# Antibody Fv design against a MaoC domain protein dehydratase

Target, a MaoC domain protein dehydratase from Pseudonocardiaceae: MPELAFEDLTPGRVFDLGTVTVDRDEMVDFARKFDPQPFHLDEEAAQQSLFKGLAASGWFTTGLWMRAYVDHVLLRATSLASPGGEEIRWPAPVYAGDVLTASLEILDARRSRSRPEMGLVTLGARMHRGDTLVFSARFTGMFGVREA

Starting Fv, with heavy and light chains each numbered sequentially: VH: EVQLQQSGPELVQPGASVKISCKTSGYFFTIFDMHWVKQSHGKSLEWIGGIDIPKDEISYKQSFKDKATLTVDKSSSTAYMELNSLTSEDSAVYYCATNDFLYWGQGTLVTVSA VL: DILLTQSPAILSVSPGERVSFSCRASQSVDKRLHWFQQRINGSPRLLIEYADKLRSGIPSRFSGSGSGTDFTLTINSVESEDIADYYCQQDKSKPLTFGSGTKLEIK

In silico complex, binder last:
């Protein structure tokens, strides 16, 4: 019985998705599978790169946010699907040992008129290391309406 | 950003046909309806019809059933409206709109001249 | 077909005034009544859906009310950029229909 339905996802609401410490082994394991560029795998190559150190793949950072979103929101929600997003940014590098704070803001919510059993929610994803933004995205989620 | 880009203006002779395109970007084309709307000069908006793209179902306003033909090409995310047997009464701006009319094309002017 | 009657055809007001647009449906459309703005040479712009739900990015001076057959769009303090035609639209039943429109003019 989900505690969050479309009606609960109102514009301006902000969810605290907790913190995560970037684990070096997980960061490298992800890169080995999905983004095996030398500056994500090898310390010496990374030191010579624009990152000046072994950096996480941006897609790994995105995955950390997504996991926090699942754990804090989606598993308790009437989540249906996502048709995609408009924007993803990695404005600063992420390194092993970083402590990242994840959040979700509801930017817009509209009940579908052609499918009134669901709503379309525009979601703002953010991750910070302290005051530094390291990840943001804007995308759409589809959620069931409680009182359809 | 979602965009609906319509084909350019048409100047045609009576009796001709035109086919207007509406190309979508920044949105998942196959999830939502596509609607077409007529606006004659100085007049209100008139719904022509629409396609429920997921269900592949087409609806027309009765007055347009023999005038307009709506199709989609899912591979190019493009919707089309063909208007046949044009008369001066068909001179208008034609719009496409999607996602419950949240997003609109820029309009296509059709002018039917003698 | 559901007829939507908008009145008046023209509203002429001074900047800063409150203005209301009326839309009356020939039969109940419940809350399935939506409002659009169309500026000169522009495409229609969705302002309000489900009678009273303001779309993201639309100024808070716009609001809507009503259910059933009688609906109102209100601008609580008109600005010069609000010069436009305003239409109501229903999607309770096919064919979808629009009202005849109300033109807003600024004195």
């Amino acid at each position: 019985m989900p505690e969050l339905a479309f009606e609960d996802l109102t514009p301006g609401r902000v969810f605290d998705l907790g913190t995560v410490t970037v684990d070096r082994d997980e960061m490298v394991d992800f890169a080995r599978k999905f983004d095996p560029q030398p500056f994500h795998l090898d310390e010496e190559a990374a030191q010579q790169s624009l990152f000046k150190g072994l950096a996480a793949s941006g897609w790994f950072t995105t995955g950390l946010w997504m996991r926090a979103y699942v754990d804090h929101v989606l598993l308790r929600a009437t989540s249906l699907a996502s048709p995609g997003g408009e924007e993803i940014r990695w404005p600063a590098p992420v390194y092993a040992g970083d402590v990242l704070t994840a959040s979700l803001e509801i930017l817009d919510a509209r009940r579908s008129r052609s499918r009134p059993e669901m709503g379309l929610v525009t979601l703002g994803a953010r991750m910070h290391r302290g005051d530094t933004l390291v990840f943001s995205a804007r995308f759409t989620g589809m959620f069931g309406v409680r009182e359809a | 950003e979602v965009q609906l880009q319509q084909s350019g203006p048409e100047l045609v002779q009576p009796g001709a046909s035109v086919k207007i395109s509406c190309k979508t970007s920044g949105y998942f084309f196959t999830i939502f309806d596509m609607h077409w709307v007529k606006q004659s000069h100085g007049k209100s908006l008139e719904w022509i019809g629409g396609i429920d793209i997921p269900k592949d179902e087409i609806s027309y306003k009765q007055s347009f059933k023999d005038k307009a033909t709506l199709t989609v090409d899912k591979s190019s995310s493009t919707a089309y409206m063909e208007l046949n047997s044009l008369t001066s009464e068909d001179s208008a701006v034609y719009y496409c709109a999607t996602n419950d009319f949240l997003y609109w094309g820029q309009g296509t002017l059709v002018t039917v001249s003698a | 077909d559901i007829l939507l009657t908008q009145s008046p055809a023209i509203l002429s007001v001074s900047p800063g005034e409150r203005v209301s647009f009326s839309c009356r449906a020939s039969q109940s459309v419940d809350k399935r009544l939506h409002w659009f703005q169309q500026r000169i040479n522009g495409s229609p712009r969705l302002l309000i859906e489900y009678a009273d739900k303001l779309r993201s990015g639309i100024p808070s001076r716009f609001s809507g009310s009503g259910s059933g057959t009688d609906f109102t769009l209100t601008i609580n303090s008109v600005e010069s950029e609000d010069i436009a035609d305003y239409y109501c639209q229903q999607d309770k039943s096919k064919p979808l229909t629009f009202g005849s429109g109300t033109k807003l003019e600024i004195k």

All structures and binding effects here are computed predictions, not experimental measurements.

## CDR-H3 and the light chain at target R110 and R113

The first variant is heavy D100Q, in CDR-H3. The aspartate forms a salt bridge with target R110, rests against R110 and R113, and hydrogen-bonds to the backbone of R113 and S114. When D100Q is introduced into the running best, so far the starting design, predicted binding is greatly weakened. No reliable binding geometry emerges. Glutamine is neutral and longer, so it probably disturbs both the charge pairing and the backbone bonds.

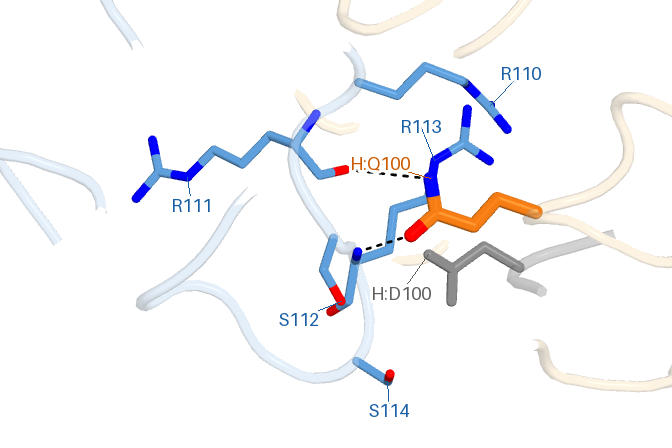
Heavy D100Q near target R110, R113 and S114, with the old side chain gray, the new one orange and target residues blue. Each close-up shows one of several predicted models, with close polar atoms joined by dashes; the discussion ignores those that don't recur across predictions.

Heavy D100E replaces the same aspartate, keeping the charge that pairs with target R110. The D100E mutant should bind far less avidly than the running best. Its placement is also uncertain. Charge alone appears insufficient, and one extra methylene may carry the carboxylate past its partners.

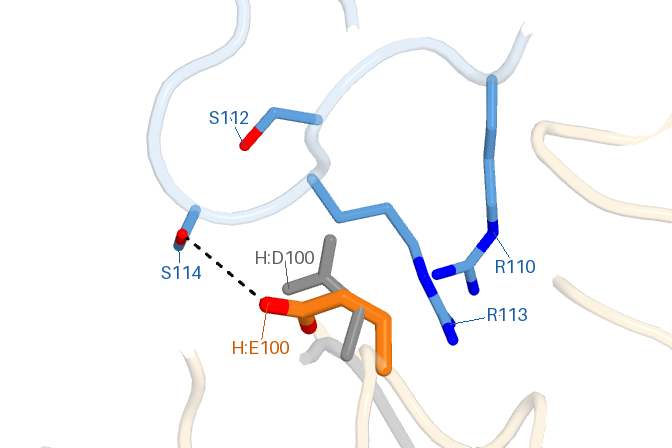
Heavy D100E near target R110, R113 and S114.

Light E49W replaces a framework glutamate that forms salt bridges with both target R110 and R113. For the binder carrying E49W, predicted association is strongly disfavored relative to the running best. The complex has no dependable model, plausibly because a bulky neutral ring cannot balance two arginines.

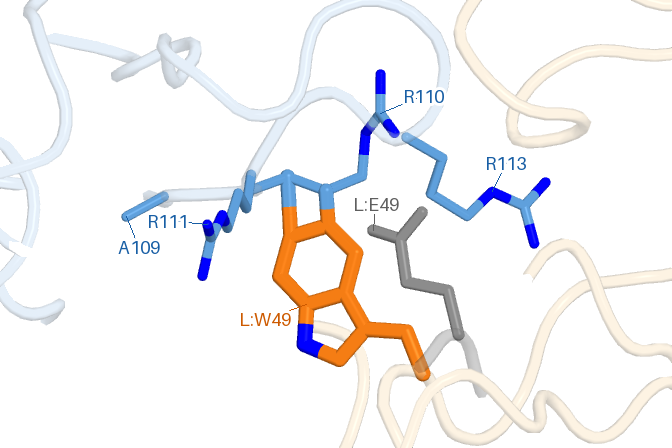
Light E49W near target R110 and R113.

Heavy D33N comes with light H34R. Heavy D33 only grazes target S114, while light H34 lies against target R113 and hydrogen-bonds to it. Owing to this pair, the modelled complex weakens sharply. Its geometry is unresolved. Repulsion between the new arginine and R113 is a likely cause, though the two replacements cannot be separated.

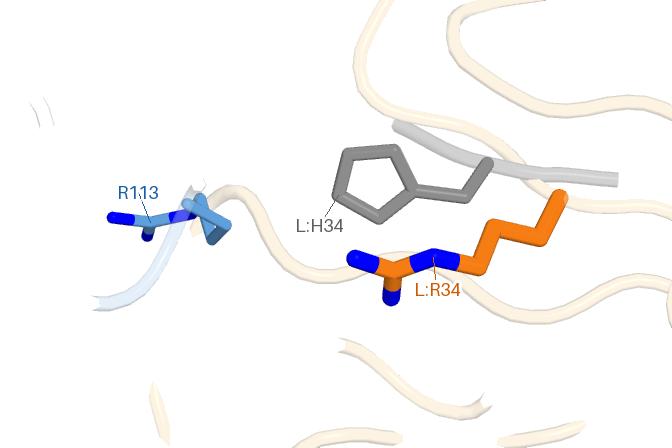
Light H34R beside target R113.

## The flank of target R110

Light R55P, in CDR-L2, removes an arginine that forms a salt bridge with target D108 and rests on R110 despite their like charges. Applied to this binder, R55P is predicted to yield a looser binder of the target. Proline makes no lasting contact, although heavy D100 gains a hydrogen bond to target S114. The lost salt bridge probably outweighs any relief from repulsion, and proline may also strain the loop.

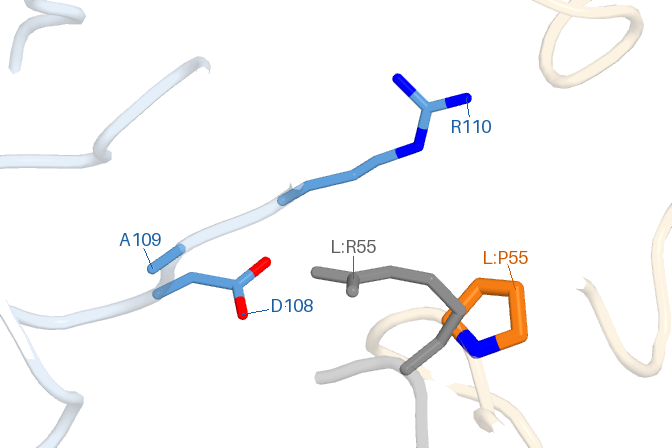
Light R55P near target D108, A109 and R110.

Heavy L102T changes a CDR-H3 leucine that just brushes target R110. According to the prediction, L102T makes the binder worse at holding the target. Threonine brushes R110 too, so the contacts do not explain the loss.

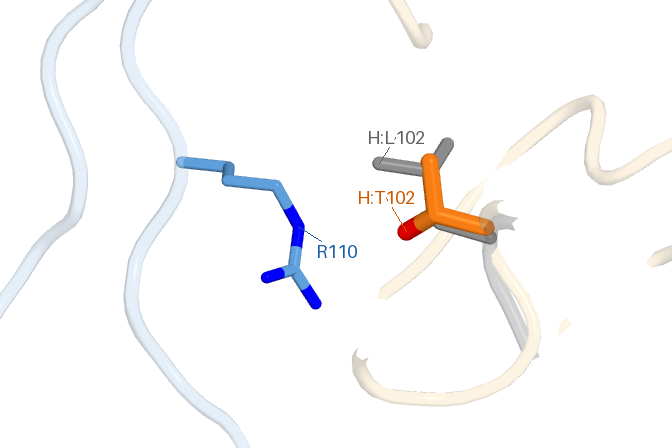
Heavy L102T beside target R110.

## The pocket around target R113

Light H34E, in CDR-L1, replaces the histidine that hydrogen-bonds to target R113. When H34E is introduced into the running best, predicted binding is improved, and this variant becomes the running best. The glutamate lies against R113 and forms a salt bridge with it. Light E49 now also presses on R113, and heavy D100 gains a hydrogen bond to target S114. With light E49 and D91, the new acid surrounds the arginine with negative charge, which likely suits it better than histidine does.

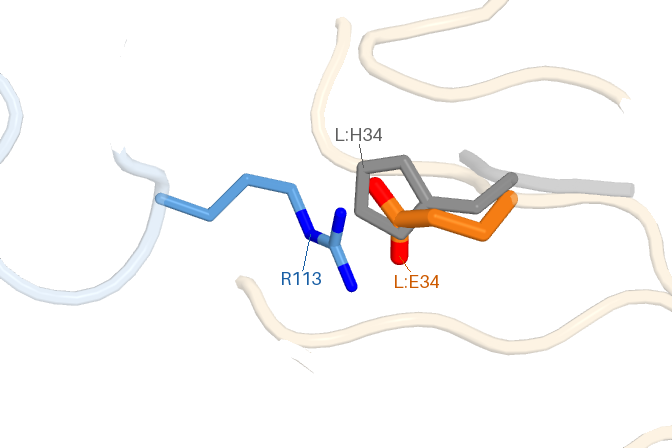
Light H34E beside target R113.

Light E49R reverses the charge of the glutamate bridging target R110 and R113. The E49R mutant should bind far less avidly than the running best. No trustworthy complex is obtained. Like tryptophan, arginine gives up both salt bridges, and it probably adds repulsion.

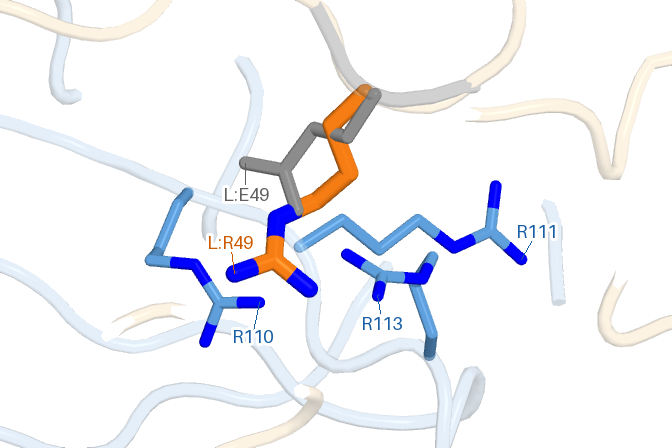
Light E49R laid onto the earlier design's pose, near target R110 and R113.

Heavy D100L is combined with light E34D. Heavy D100 holds target R110 and the R113–S114 backbone, and light E34 pairs with R113. For the binder carrying both, predicted association is strongly disfavored relative to the running best. The binding geometry is again uncertain. Leucine has no polar side-chain group and the shorter acid may not reach R113, so either could be responsible.

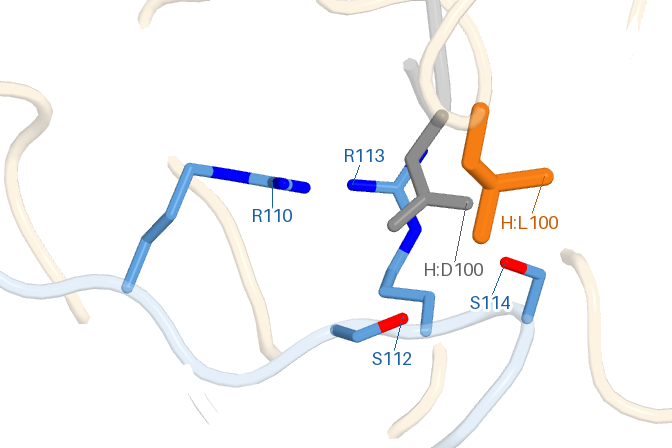
Heavy D100L laid onto the earlier design's pose, near target R110, R113 and S114.

Light E34D with light D91E, in CDR-L3, swaps the lengths of two acids that each form a salt bridge with target R113. Owing to the swap, the modelled complex weakens greatly. It cannot be positioned with confidence. Net charge is unchanged, which suggests that the reach of one or both carboxylates matters.

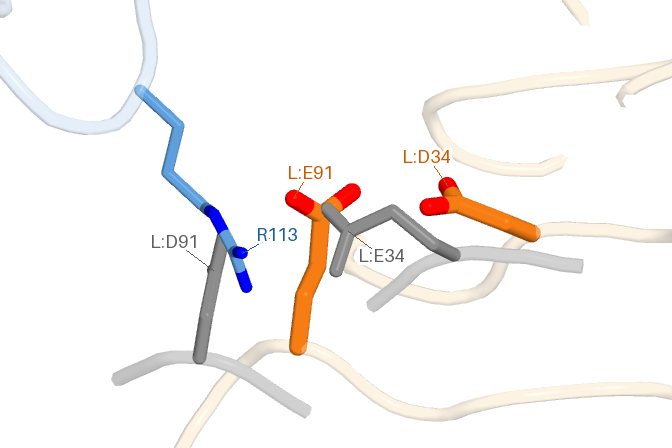
Light D91E and light E34D around target R113.

## CDR-L2 and CDR-H1 at the target's loops

Light Y50W replaces a CDR-L2 tyrosine that lies along target R111, S112 and R113 and hydrogen-bonds to the S112 backbone. Applied to this binder, Y50W is predicted to yield a tighter binder, and it is carried forward. Tryptophan hydrogen-bonds to the R111 backbone instead and covers R111, R113 and P116. The larger ring probably helps by reaching the nonpolar proline while retaining a backbone bond.

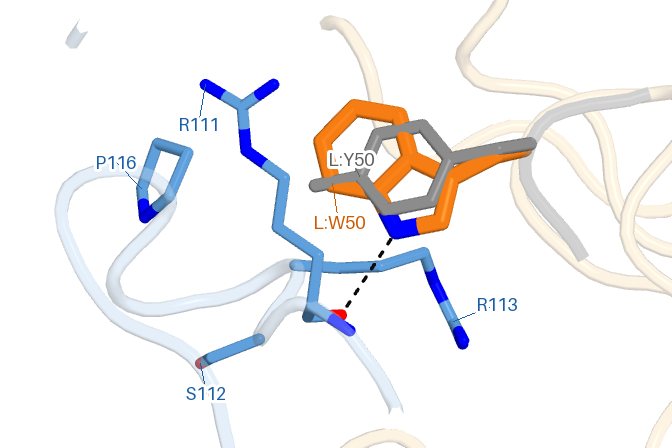
Light Y50W near target R111, S112, R113 and P116.

Heavy F29W and I31D come together in CDR-H1. In the running best, F29 has no lasting target contact and I31 rests on target M142. According to the prediction, the pair makes the binder better at holding the target, so both join the running best. W29 settles against target A81, while D31 makes no stable contact. Heavy F32 loses target L120, heavy N99 loses its hydrogen bond to target R110, and heavy E1 approaches the like-charged target E86. The new nonpolar contact may help, as may extra negative charge facing an arginine-rich site, but neither replacement can be credited alone.

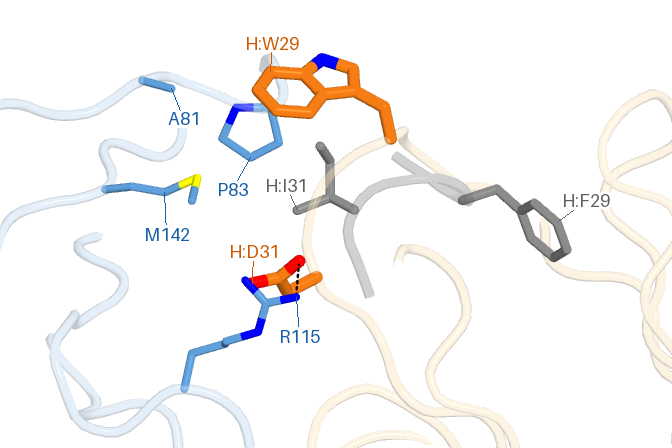
Heavy I31D and F29W near target A81, P83, R115 and M142.

## The heavy-chain loops and light position 50

Heavy D100S puts a small neutral residue in place of the aspartate that binds target R110, R113 and S114. When D100S is introduced into the running best, predicted binding is weakened. Serine still touches R113 and keeps a backbone hydrogen bond to it, but the salt bridge and the bonds to S114 disappear. Heavy N99 and L102 gain contacts with R110, apparently without compensating. Together with the earlier replacements here, this suggests that both aspartate's charge and its short reach are needed.

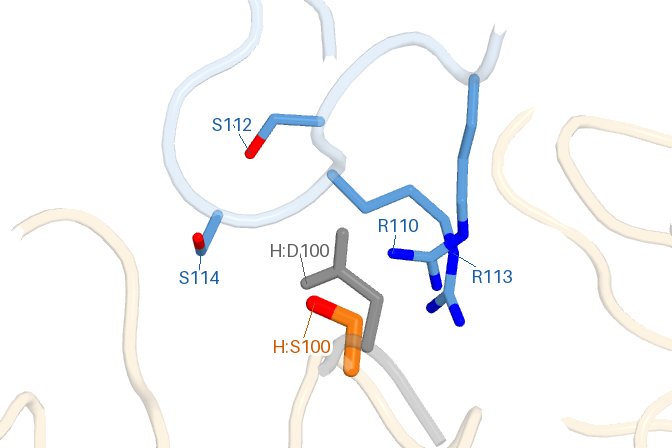
Heavy D100S near target R110, R113 and S114.

Heavy W29F is paired with heavy D33T. W29 rests on target A81, and D33 has no persistent contact. The double mutant should bind less avidly than the running best. Neither new residue holds the target, though heavy F32 regains target L120 and heavy E1 leaves target E86. The result fits a useful role for W29, but D33T may contribute to the loss.

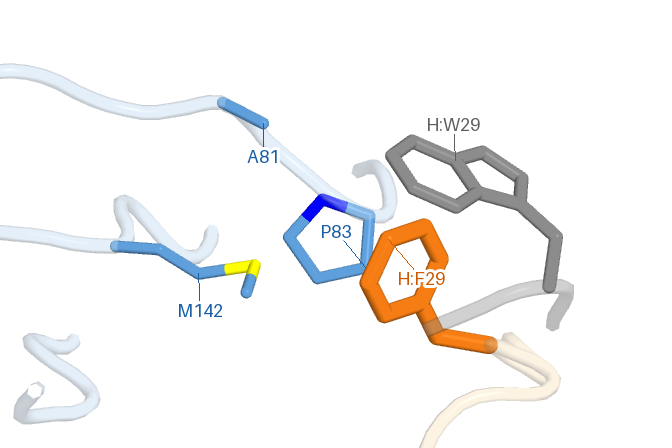
Heavy W29F near target A81, P83 and M142.

Heavy D31N comes with heavy L102F. D31 makes no stable contact, and L102 grazes target R110. For the binder carrying both, predicted association is disfavored relative to the running best. N31 skims target R115 and M142, and F102 presses on R110. Light R55 moves away from R110 and loses its salt bridge to target D108, while heavy E1 leaves target E86. The broken bridge or the reduced negative charge could explain the decline, which cannot be assigned to either replacement.

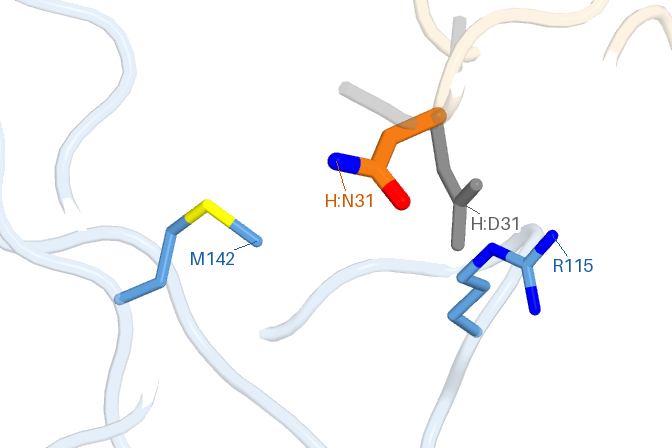
Heavy D31N near target R115 and M142.

Light W50Y restores tyrosine where tryptophan covers target R111, R113 and P116 and bonds to the R111 backbone. Owing to W50Y, the modelled complex weakens. Tyrosine resumes its bond to the S112 backbone and leaves P116 uncovered, supporting the inference that the larger ring fits this loop better.

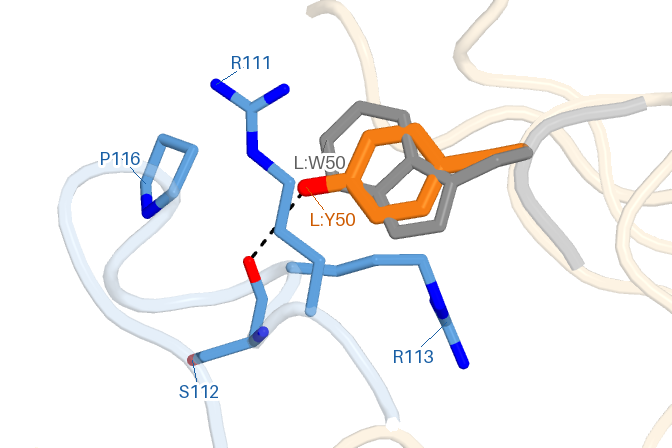
Light W50Y near target R111, S112, R113 and P116.

Heavy D52T replaces a CDR-H2 aspartate that only brushes target R115. Applied to this binder, D52T is predicted to yield a binder about equivalent to the running best, and it is not kept. Threonine has no lasting contact, heavy F28 picks up target S82 and M142, and heavy K55 is no longer close to the like-charged R115. This peripheral position seems to contribute little.

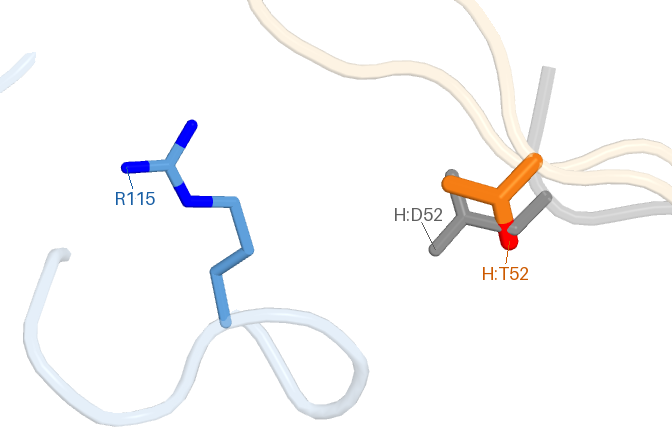
Heavy D52T beside target R115.

## What the target wants from a binder

The best design carries light H34E and Y50W and heavy F29W and I31D. It is predicted to bind far better than the starting Fv, with a confidently modelled interface.

Final sequence: VH: EVQLQQSGPELVQPGASVKISCKTSGYFWTDFDMHWVKQSHGKSLEWIGGIDIPKDEISYKQSFKDKATLTVDKSSSTAYMELNSLTSEDSAVYYCATNDFLYWGQGTLVTVSA VL: DILLTQSPAILSVSPGERVSFSCRASQSVDKRLEWFQQRINGSPRLLIEWADKLRSGIPSRFSGSGSGTDFTLTINSVESEDIADYYCQQDKSKPLTFGSGTKLEIK

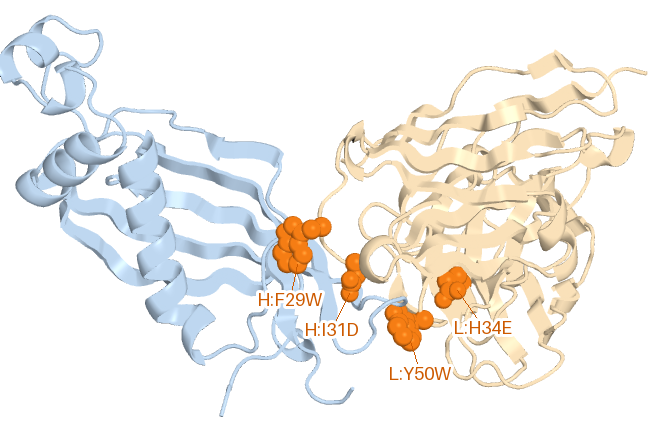
The whole final complex, with the target pale blue, the binder pale orange and side chains that differ from the start as orange spheres.

The predictions favor precisely placed acids around target R110 and R113. Heavy position 100 prefers aspartate, which pairs with R110 and binds the R113–S114 backbone. Light position 49 prefers glutamate, bridging both arginines, and light E34 and D91 complete the pocket for R113.

Around this core, they favor tryptophan at light 50 over target R111 and P116, and arginine at light 55 opposite target D108. Heavy W29, against target A81, and heavy D31 are favored as a pair, with their separate contributions unresolved. Heavy 102 fares best as leucine among the variants tried, while heavy 52 tolerates threonine.

The predictions argue against neutralizing the core acids, changing their length, or bringing positive side chains into the R113 pocket. Even an exchange between aspartate and glutamate can be costly at this site.